Engineer: The site on Klebsiella gamma-glutamyl-putrescine synthetase mixes greasy helical side chains with loops rich in amides and charges. How does a nanobody cover the first while satisfying the second?

The target is: MKSMRAGGMHIHISMLNNKGENVLVDGDGEDSVLLKRALAGMIDLMPASMALLAPNVNSYRRFQPGMYVPTQASWGHNNRTVALRIPCGERQNHRVEYRVAGADANPYLVMAAIFAGILHGLDNPQLPLQEEVEGNGLEQEGLPFPIRQSDALWEFMQNDHLRERLGERFCHVFHACKHDELLQFERLITETEIEWMLKNA

The starting nanobody is: EVQLVESGGGLVQAGGSLRLSCAASGSISSVRVVGWYRQAPGKQRVVVASINSSGIPSYSNSVKGRFTISRDNAKNTVYLQMNSLKPEDTAVYYCWLLDLDLDEYWGQGTQVTVSS

Co-folded model of the target and the binder:
């Protein structure tokens, strides 16, 4: 049996105002209110965004047991076990590392999902932000996101906030195309299926 | 640069009402979010209510149904109508604005005290 690995894509986001100042860090060098709002929005939309972040059937192999990839929408400082990491560094480099997207994803659609999450948080300052993860985030409970494409496509179409930002027509077309691709993949006969059929015959 | 000036705070009995006003030195119709935070003694400043650029209000769970945020774009003024006040609502209330350039502006704060 052949095995395949899907690579990850980590995207670093800083936000500057028109004066060139980093708005993710406050005057004391700590996380700003805007950073926390962006995190809350990105977390809230992450489950629905998975269809864009992991766009192919094989994209979800990265989330199998034993892989060192987060499966929950979590955040923390300099913590590689979370979905949204805040690296340590200088004030002007204060940023969020979005760690969920796959290397096989369309980078423009990944950026659209990230920006949708950020704007969702900035526009809705009442969104709660869960506590940051300070230990092994792979062992802690949090907001799960789908780790199978069928679930991801379902969640993608259930989120009104994400669809409003991406556009109804785009979302319906994207879902239809990816759903059809999933069905076509499910019709393929693999070497494993043949081996299991021979074993059981 | 935007200046925010709050008014309308004071002492009120539990169950009573107050209306806070925040006058802005610039347009509030072209901002990303405008709203109110509060800071109770010994606690961190937390959001109470806001209006985004689409005019959609949002509220924290502790004030839903009791507080109403509104704005008057012609007067560049944001209001917070506070009804059914509780002693837990005692705090300094701050007007807050996030502009489209991602700059934050804060008012000086107005004290609200709710006696039992």
């Amino acid at each position: 049996m052949k095995s395949m690995r899907a690579g990850g894509m980590h995207i670093h986001i800083s936000m500057l105002n028109n004066k060139g100042e980093n708005v993710l860090v406050d005057g004391d060098g700590e996380d700003s209110v805007l950073l926390k709002r962006a995190l809350a929005g990105m977390i809230d939309l992450m489950p629905a965004s998975m269809a864009l972040l992991a766009p192919n059937v094989n994209s979800y192999r990265r989330f199998q047991p034993g892989m060192y990839v987060p499966t929950q929408a979590s955040w923390g400082h300099n913590n590689r076990t979370v979905a949204l990491r805040i690296p340590c560094g200088e004030r002007q480099n204060h940023r969020v590392e979005y760690r969920v997207a796959g290397a096989d994803a369309n980078p423009y659609l990944v950026m659209a999902a990230i920006f949708a999450g950020i704007l969702h948080g900035l526009d809705n300052p009442q969104l709660p932000l869960q506590e940051e993860v300070e230990g092994n985030g792979l062992e802690q409970e949090g907001l799960p996101f789908p780790i199978r494409q069928s679930d991801a496509l379902w969640e993608f179409m259930q989120n009104d906030h994400l669809r409003e930002r991406l556009g109804e027509r785009f979302c319906h077309v994207f879902h239809a195309c990816k759903h059809d691709e999933l069905l076509q993949f499910e019709r393929l006969i693999t070497e494993t299926e043949i081996e299991w059929m021979l074993k059981n015959a | 640069e935007v200046q925010l000036v709050e008014s309308g705070g004071g002492l009120v009995q539990a169950g009573g009402s107050l209306r806070l006003s925040c006058a802005a030195s610039g347009s509030i119709s072209s901002v990303r979010v405008v709203g109110w935070y509060r800071q109770a003694p010994g606690k961190q400043r937390v959001v109470v209510a806001s209006i985004n650029s689409s005019g959609i209000p949002s509220y924290s769970n502790s004030v839903k149904g009791r507080f109403t945020i509104s704005r008057d774009n012609a007067k560049n003024t944001v209001y917070l109508q506070m009804n059914s006040l509780k002693p837990e609502d005692t705090a300094v209330y701050y007007c807050w604005l996030l502009d489209l350039d991602l700059d934050e502006y804060w008012g000086q704060g107005t004290q609200v005290t709710v006696s039992s």

Analyst: Numbering each chain sequentially, binder Leu98 and Glu104 rest on target Leu34, and binder Leu102 on target Val23. Binder Arg32 forms a salt bridge with target Asp123, while hydrogen bonds reach the target's Asn17, Asn18 and Gln126. All structures and outcomes here are computed predictions, untested by experiment.

Engineer: In your opinion, does S58Y push affinity up or down?

Analyst: Far down, the prediction says. In CDR2, Ser58 lies against target Gln126 and shares a backbone hydrogen bond with it. With tyrosine, no reliable binding pose emerges, perhaps because the ring cannot fit so close to that loop.

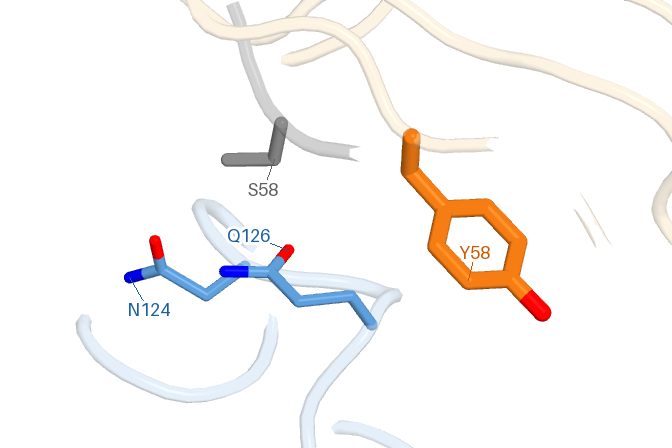
S58Y beside target Asn124 and Gln126, with the old side chain gray, the new one orange and target residues blue. Throughout, dashed lines are the polar contacts of just the one model drawn; some don't hold up in repeat predictions, and the text doesn't count them.

Engineer: What does N52R+L102W do to binding?

Analyst: It sharply weakens predicted binding. Asn52 in CDR2 only grazes target Asp123, while Leu102 in CDR3 touches target Val23. The variant cannot be placed with confidence. Tryptophan may be too bulky, but either change could be responsible.

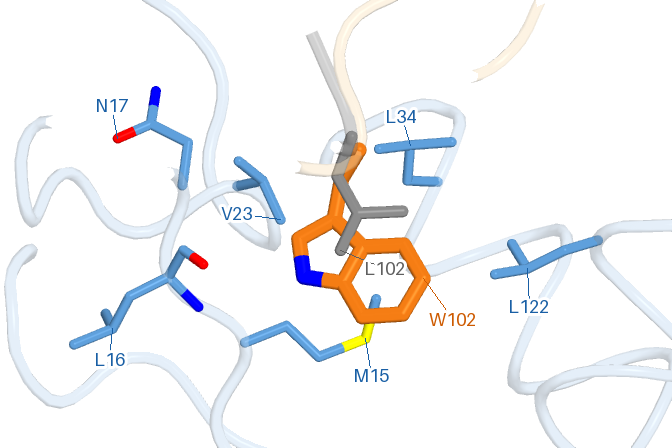
L102W among target Met15, Leu16, Asn17, Val23, Leu34 and Leu122.

Engineer: Does the L98I variant outperform the parent?

Analyst: No, they are predicted to perform alike, so Leu98 stays. Either isomer at this CDR3 position meets target Leu34. Binder Tyr37 gains contact with target Val33 and binder Asn52 hydrogen-bonds to the target's Asp123 backbone, but binder Leu102 loses target Val23. Those shifts may cancel.

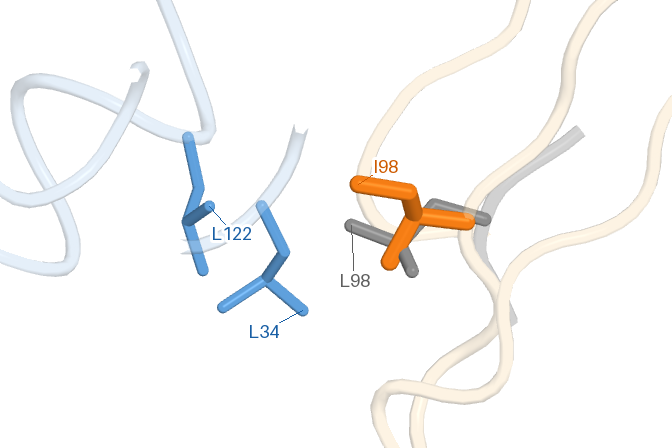
L98I beside target Leu34 and Leu122.

Engineer: L98I+L102Y: keep or toss?

Analyst: Toss; modelled binding is much worse. The parent's leucines cover target Leu34 and Val23, whereas the variant has no dependable pose. Since L98I alone is tolerated, suspicion falls on Tyr102, whose rigid ring may fit poorly where leucine sits.

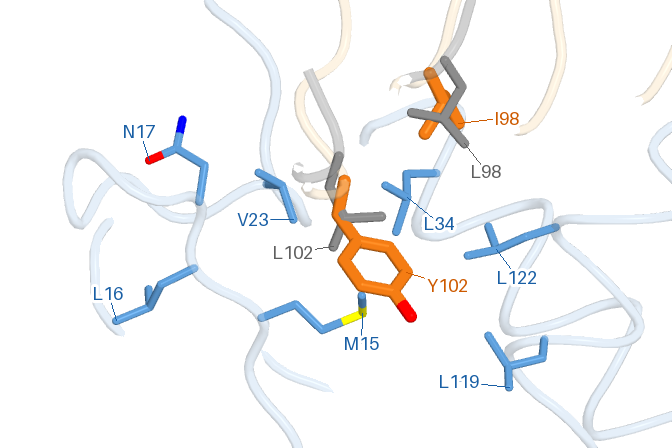
L98I+L102Y with target residues including Met15, Val23, Leu34 and Leu122.

Engineer: Which way would you say R32Y+Y59F moves affinity?

Analyst: Steeply down, as computed. Arg32 in CDR1 lies on target Leu122 and pairs with Asp123, while Tyr59 in CDR2 hardly reaches target Gln126. No trustworthy pose remains. Losing the positive charge is a plausible cause, though the changes are not separated.

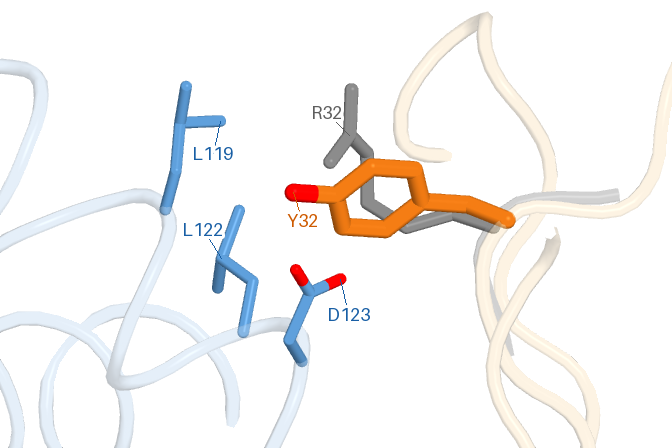
R32Y near target Leu119, Leu122 and Asp123.

Engineer: What happens to binding with D103N?

Analyst: It is predicted to strengthen greatly, and this variant becomes the parent. In CDR3, Asp103 hydrogen-bonds to target Asn17 but sits near target Glu21, another negative charge. Asparagine keeps that bond and adds one to target Asn18. The amide has nearly the same shape, carries no charge and can donate hydrogen bonds, so it probably relieves repulsion while matching the loop better.

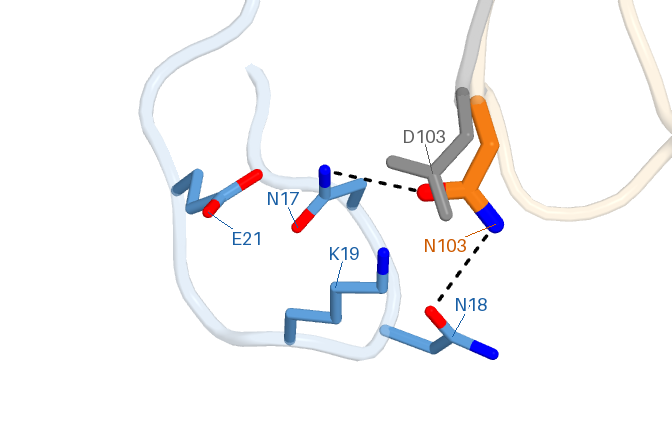
D103N beside target Asn17, Asn18, Lys19 and Glu21.

Engineer: Does R32K+N52S beat this new parent?

Analyst: No, its expected binding falls far short. The parent has Arg32 on target Leu122 and Asp123, with Asn52 brushing the latter; the variant has no convincing placement. Lysine preserves the charge, so arginine's flat, branched tip may matter, although Ser52 could share the blame.

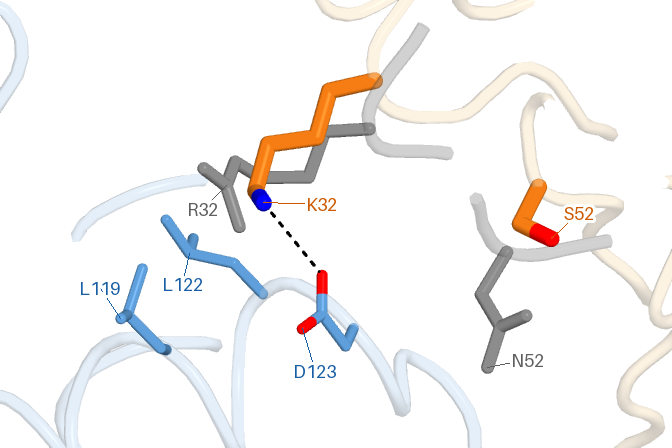
R32K+N52S near target Leu119, Leu122 and Asp123.

Engineer: N52K alone: keep or toss?

Analyst: Either; predicted binding is about the same, and the parent stands. Lysine rests on target Asp123, which asparagine scarcely reaches. Binder Arg32 also packs against that aspartate, and binder Ser50 and Ser58 gain hydrogen bonds to target Gln126 that the current parent lacks. However, binder Val33 loses target Asp123 and Pro125, possibly offsetting the gains.

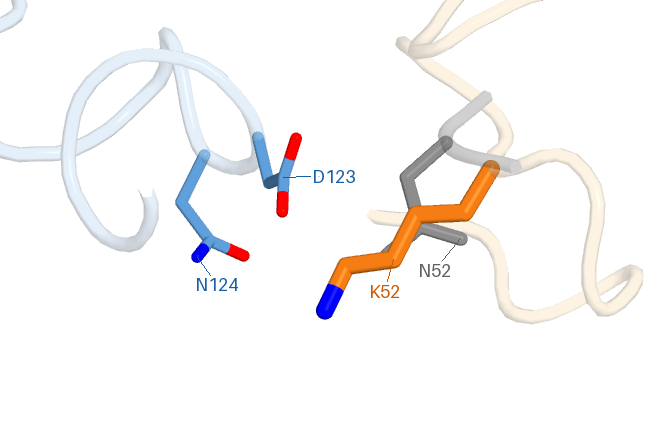
N52K beside target Asp123 and Asn124.

Engineer: Do you expect R32Y+D101E to raise or lower affinity?

Analyst: Lower it considerably, by the prediction. Tyr32 still touches target Leu122, but a hydrogen bond replaces the salt bridge to Asp123. In CDR3, Glu101 retains aspartate's contacts with target Asn18 and adds a bond between their backbones. Meanwhile, binder Val33 comes off target Asp123 and Pro125, and binder Ser58 off Gln126. Both variants containing Tyr32 fare badly, which suggests the salt bridge matters without isolating it.

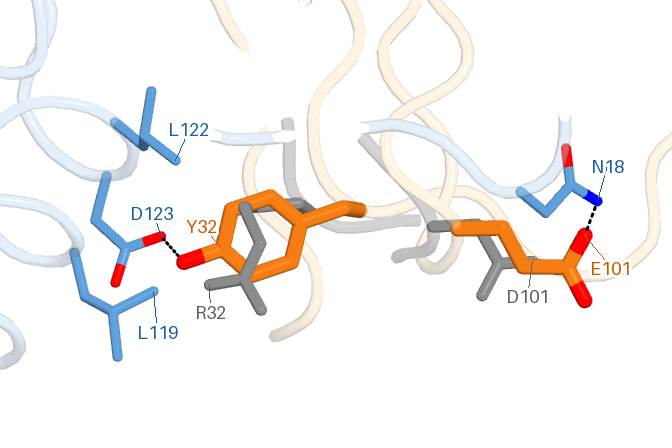
R32Y+D101E with target Asn18, Leu119, Leu122 and Asp123.

Engineer: How does L102G affect binding?

Analyst: It weakens modelled binding severely. In this parent, Leu102 nestles against target Met15, Asn17 and Val23. With glycine, the pose becomes uncertain. Removing the side chain likely sacrifices hydrophobic packing and may loosen CDR3.

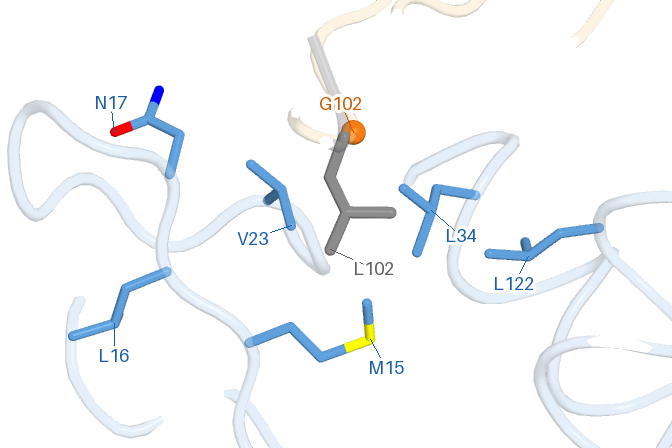
L102G among target Met15, Leu16, Asn17, Val23, Leu34 and Leu122.

Engineer: Does V33L in the binder outperform the parent?

Analyst: No, it is predicted to underperform. At this CDR1 position, leucine touches target Asp123 and Pro125 just as valine does. But binder Arg32 loses target Leu122, and binder Leu102 loses target Asn17. The longer side chain may nudge the nanobody out of register.

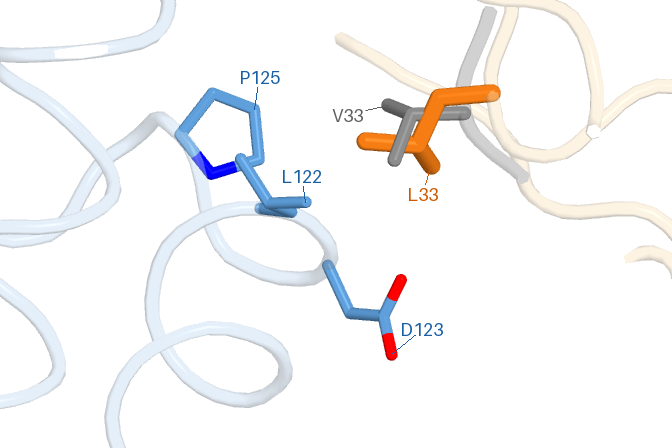
V33L beside target Leu122, Asp123 and Pro125.

Engineer: Would you keep or toss S50T?

Analyst: Toss; computed binding worsens. Ser50 in CDR2 sits against target Pro125. Threonine holds that contact and adds a hydrogen bond to target Gln126, so the contacts don't explain the decline.

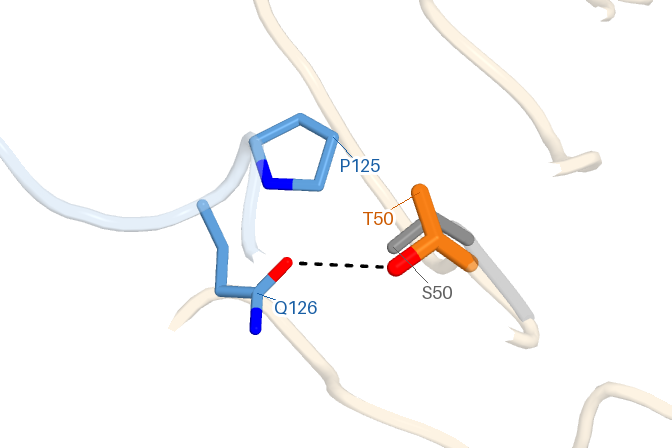
S50T beside target Pro125 and Gln126.

Engineer: What's your view of S50M+Y59R: affinity up or down?

Analyst: Down a long way, in the prediction. The parent's Ser50 meets target Pro125 and its Tyr59 skims Gln126, but the variant finds no credible pose. As threonine also does worse, space at position 50 may be tight, though Arg59 cannot be cleared.

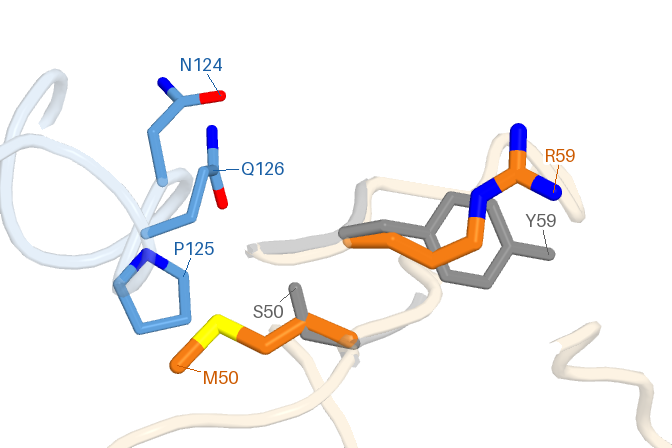
S50M+Y59R laid onto the parent's pose, near target Asn124, Pro125 and Gln126.

Engineer: What does N52K+L100Y do to binding?

Analyst: It strengthens predicted binding, and both changes join the parent. Lys52 again reaches target Asp123, and binder Ser50 and Ser58 gain hydrogen bonds to target Gln126. Binder Arg32 loses target Leu122, and binder Val33 loses Asp123. Since N52K alone is neutral, Tyr100 seems to contribute, by itself or together with lysine. Yet neither leucine nor tyrosine at that CDR3 position touches the target steadily, so the contacts leave the reason open.

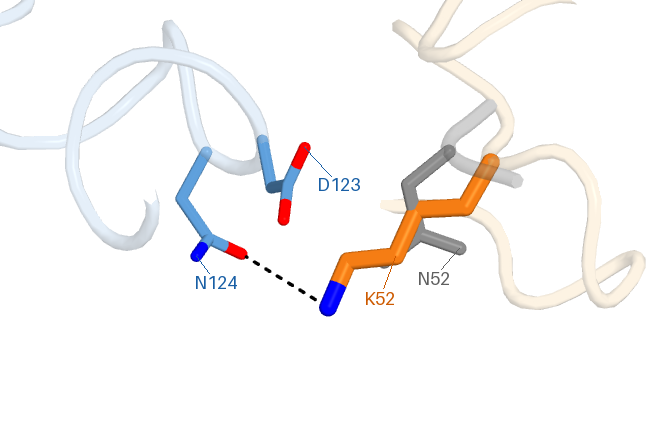
N52K next to target Asp123 and Asn124.

Engineer: Does E104D outperform that parent?

Analyst: Yes, it is predicted to bind better, and it is kept. Glu104 in CDR3 lies against target Leu34, whereas the shorter aspartate only grazes it. Binder Arg32 also regains target Leu122. Drawing a carboxylate back from a greasy surface may lower the cost of stripping away its water.

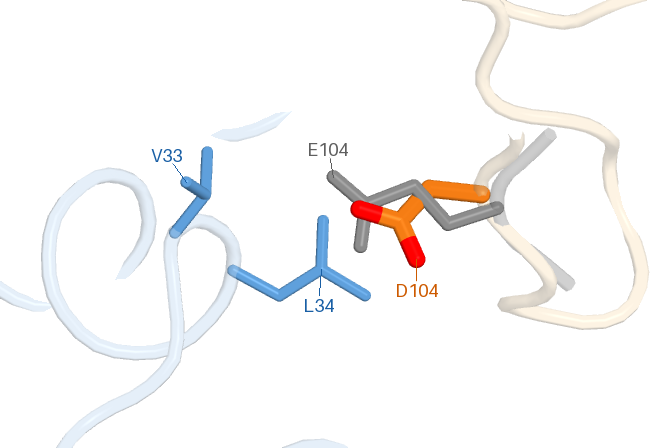
E104D beside target Val33 and Leu34.

Engineer: Which design comes out best overall?

Analyst: The one carrying N52K+L100Y+D103N+E104D. Its predicted binding is far better than the starting design's, and its interface is modelled with confidence.

Its sequence is: EVQLVESGGGLVQAGGSLRLSCAASGSISSVRVVGWYRQAPGKQRVVVASIKSSGIPSYSNSVKGRFTISRDNAKNTVYLQMNSLKPEDTAVYYCWLLDYDLNDYWGQGTQVTVSS

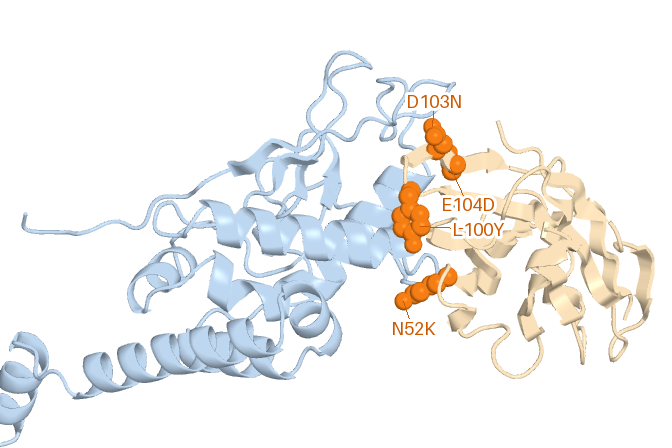
The whole final complex, with the target pale blue, the binder pale orange and side chains that differ from the start as orange spheres.

Engineer: So what does this target want from a binder?

Analyst: The predictions favor aliphatic side chains on the greasy patch: binder Leu102 against target Met15 and Val23, and leucine or isoleucine at 98 against target Leu34. In the final design, binder Tyr37, Trp96 and Trp106 also surround target Val33, though no variant tests them.

Around that patch, they favor a neutral amide at binder position 103 for target Asn17 and Asn18, and the shorter acid at 104. Binder Arg32 appears to be the preferred partner for target Asp123, and the binder's Lys52 and Tyr100 help as a pair, though both lessons rest on combined changes. Beside target Pro125 and Gln126, the binder does best with its small Val33, Ser50 and Ser58.

They argue against enlarging those small residues, placing a negative charge near target Glu21, or replacing binder Leu102 with glycine or, probably, an aromatic ring.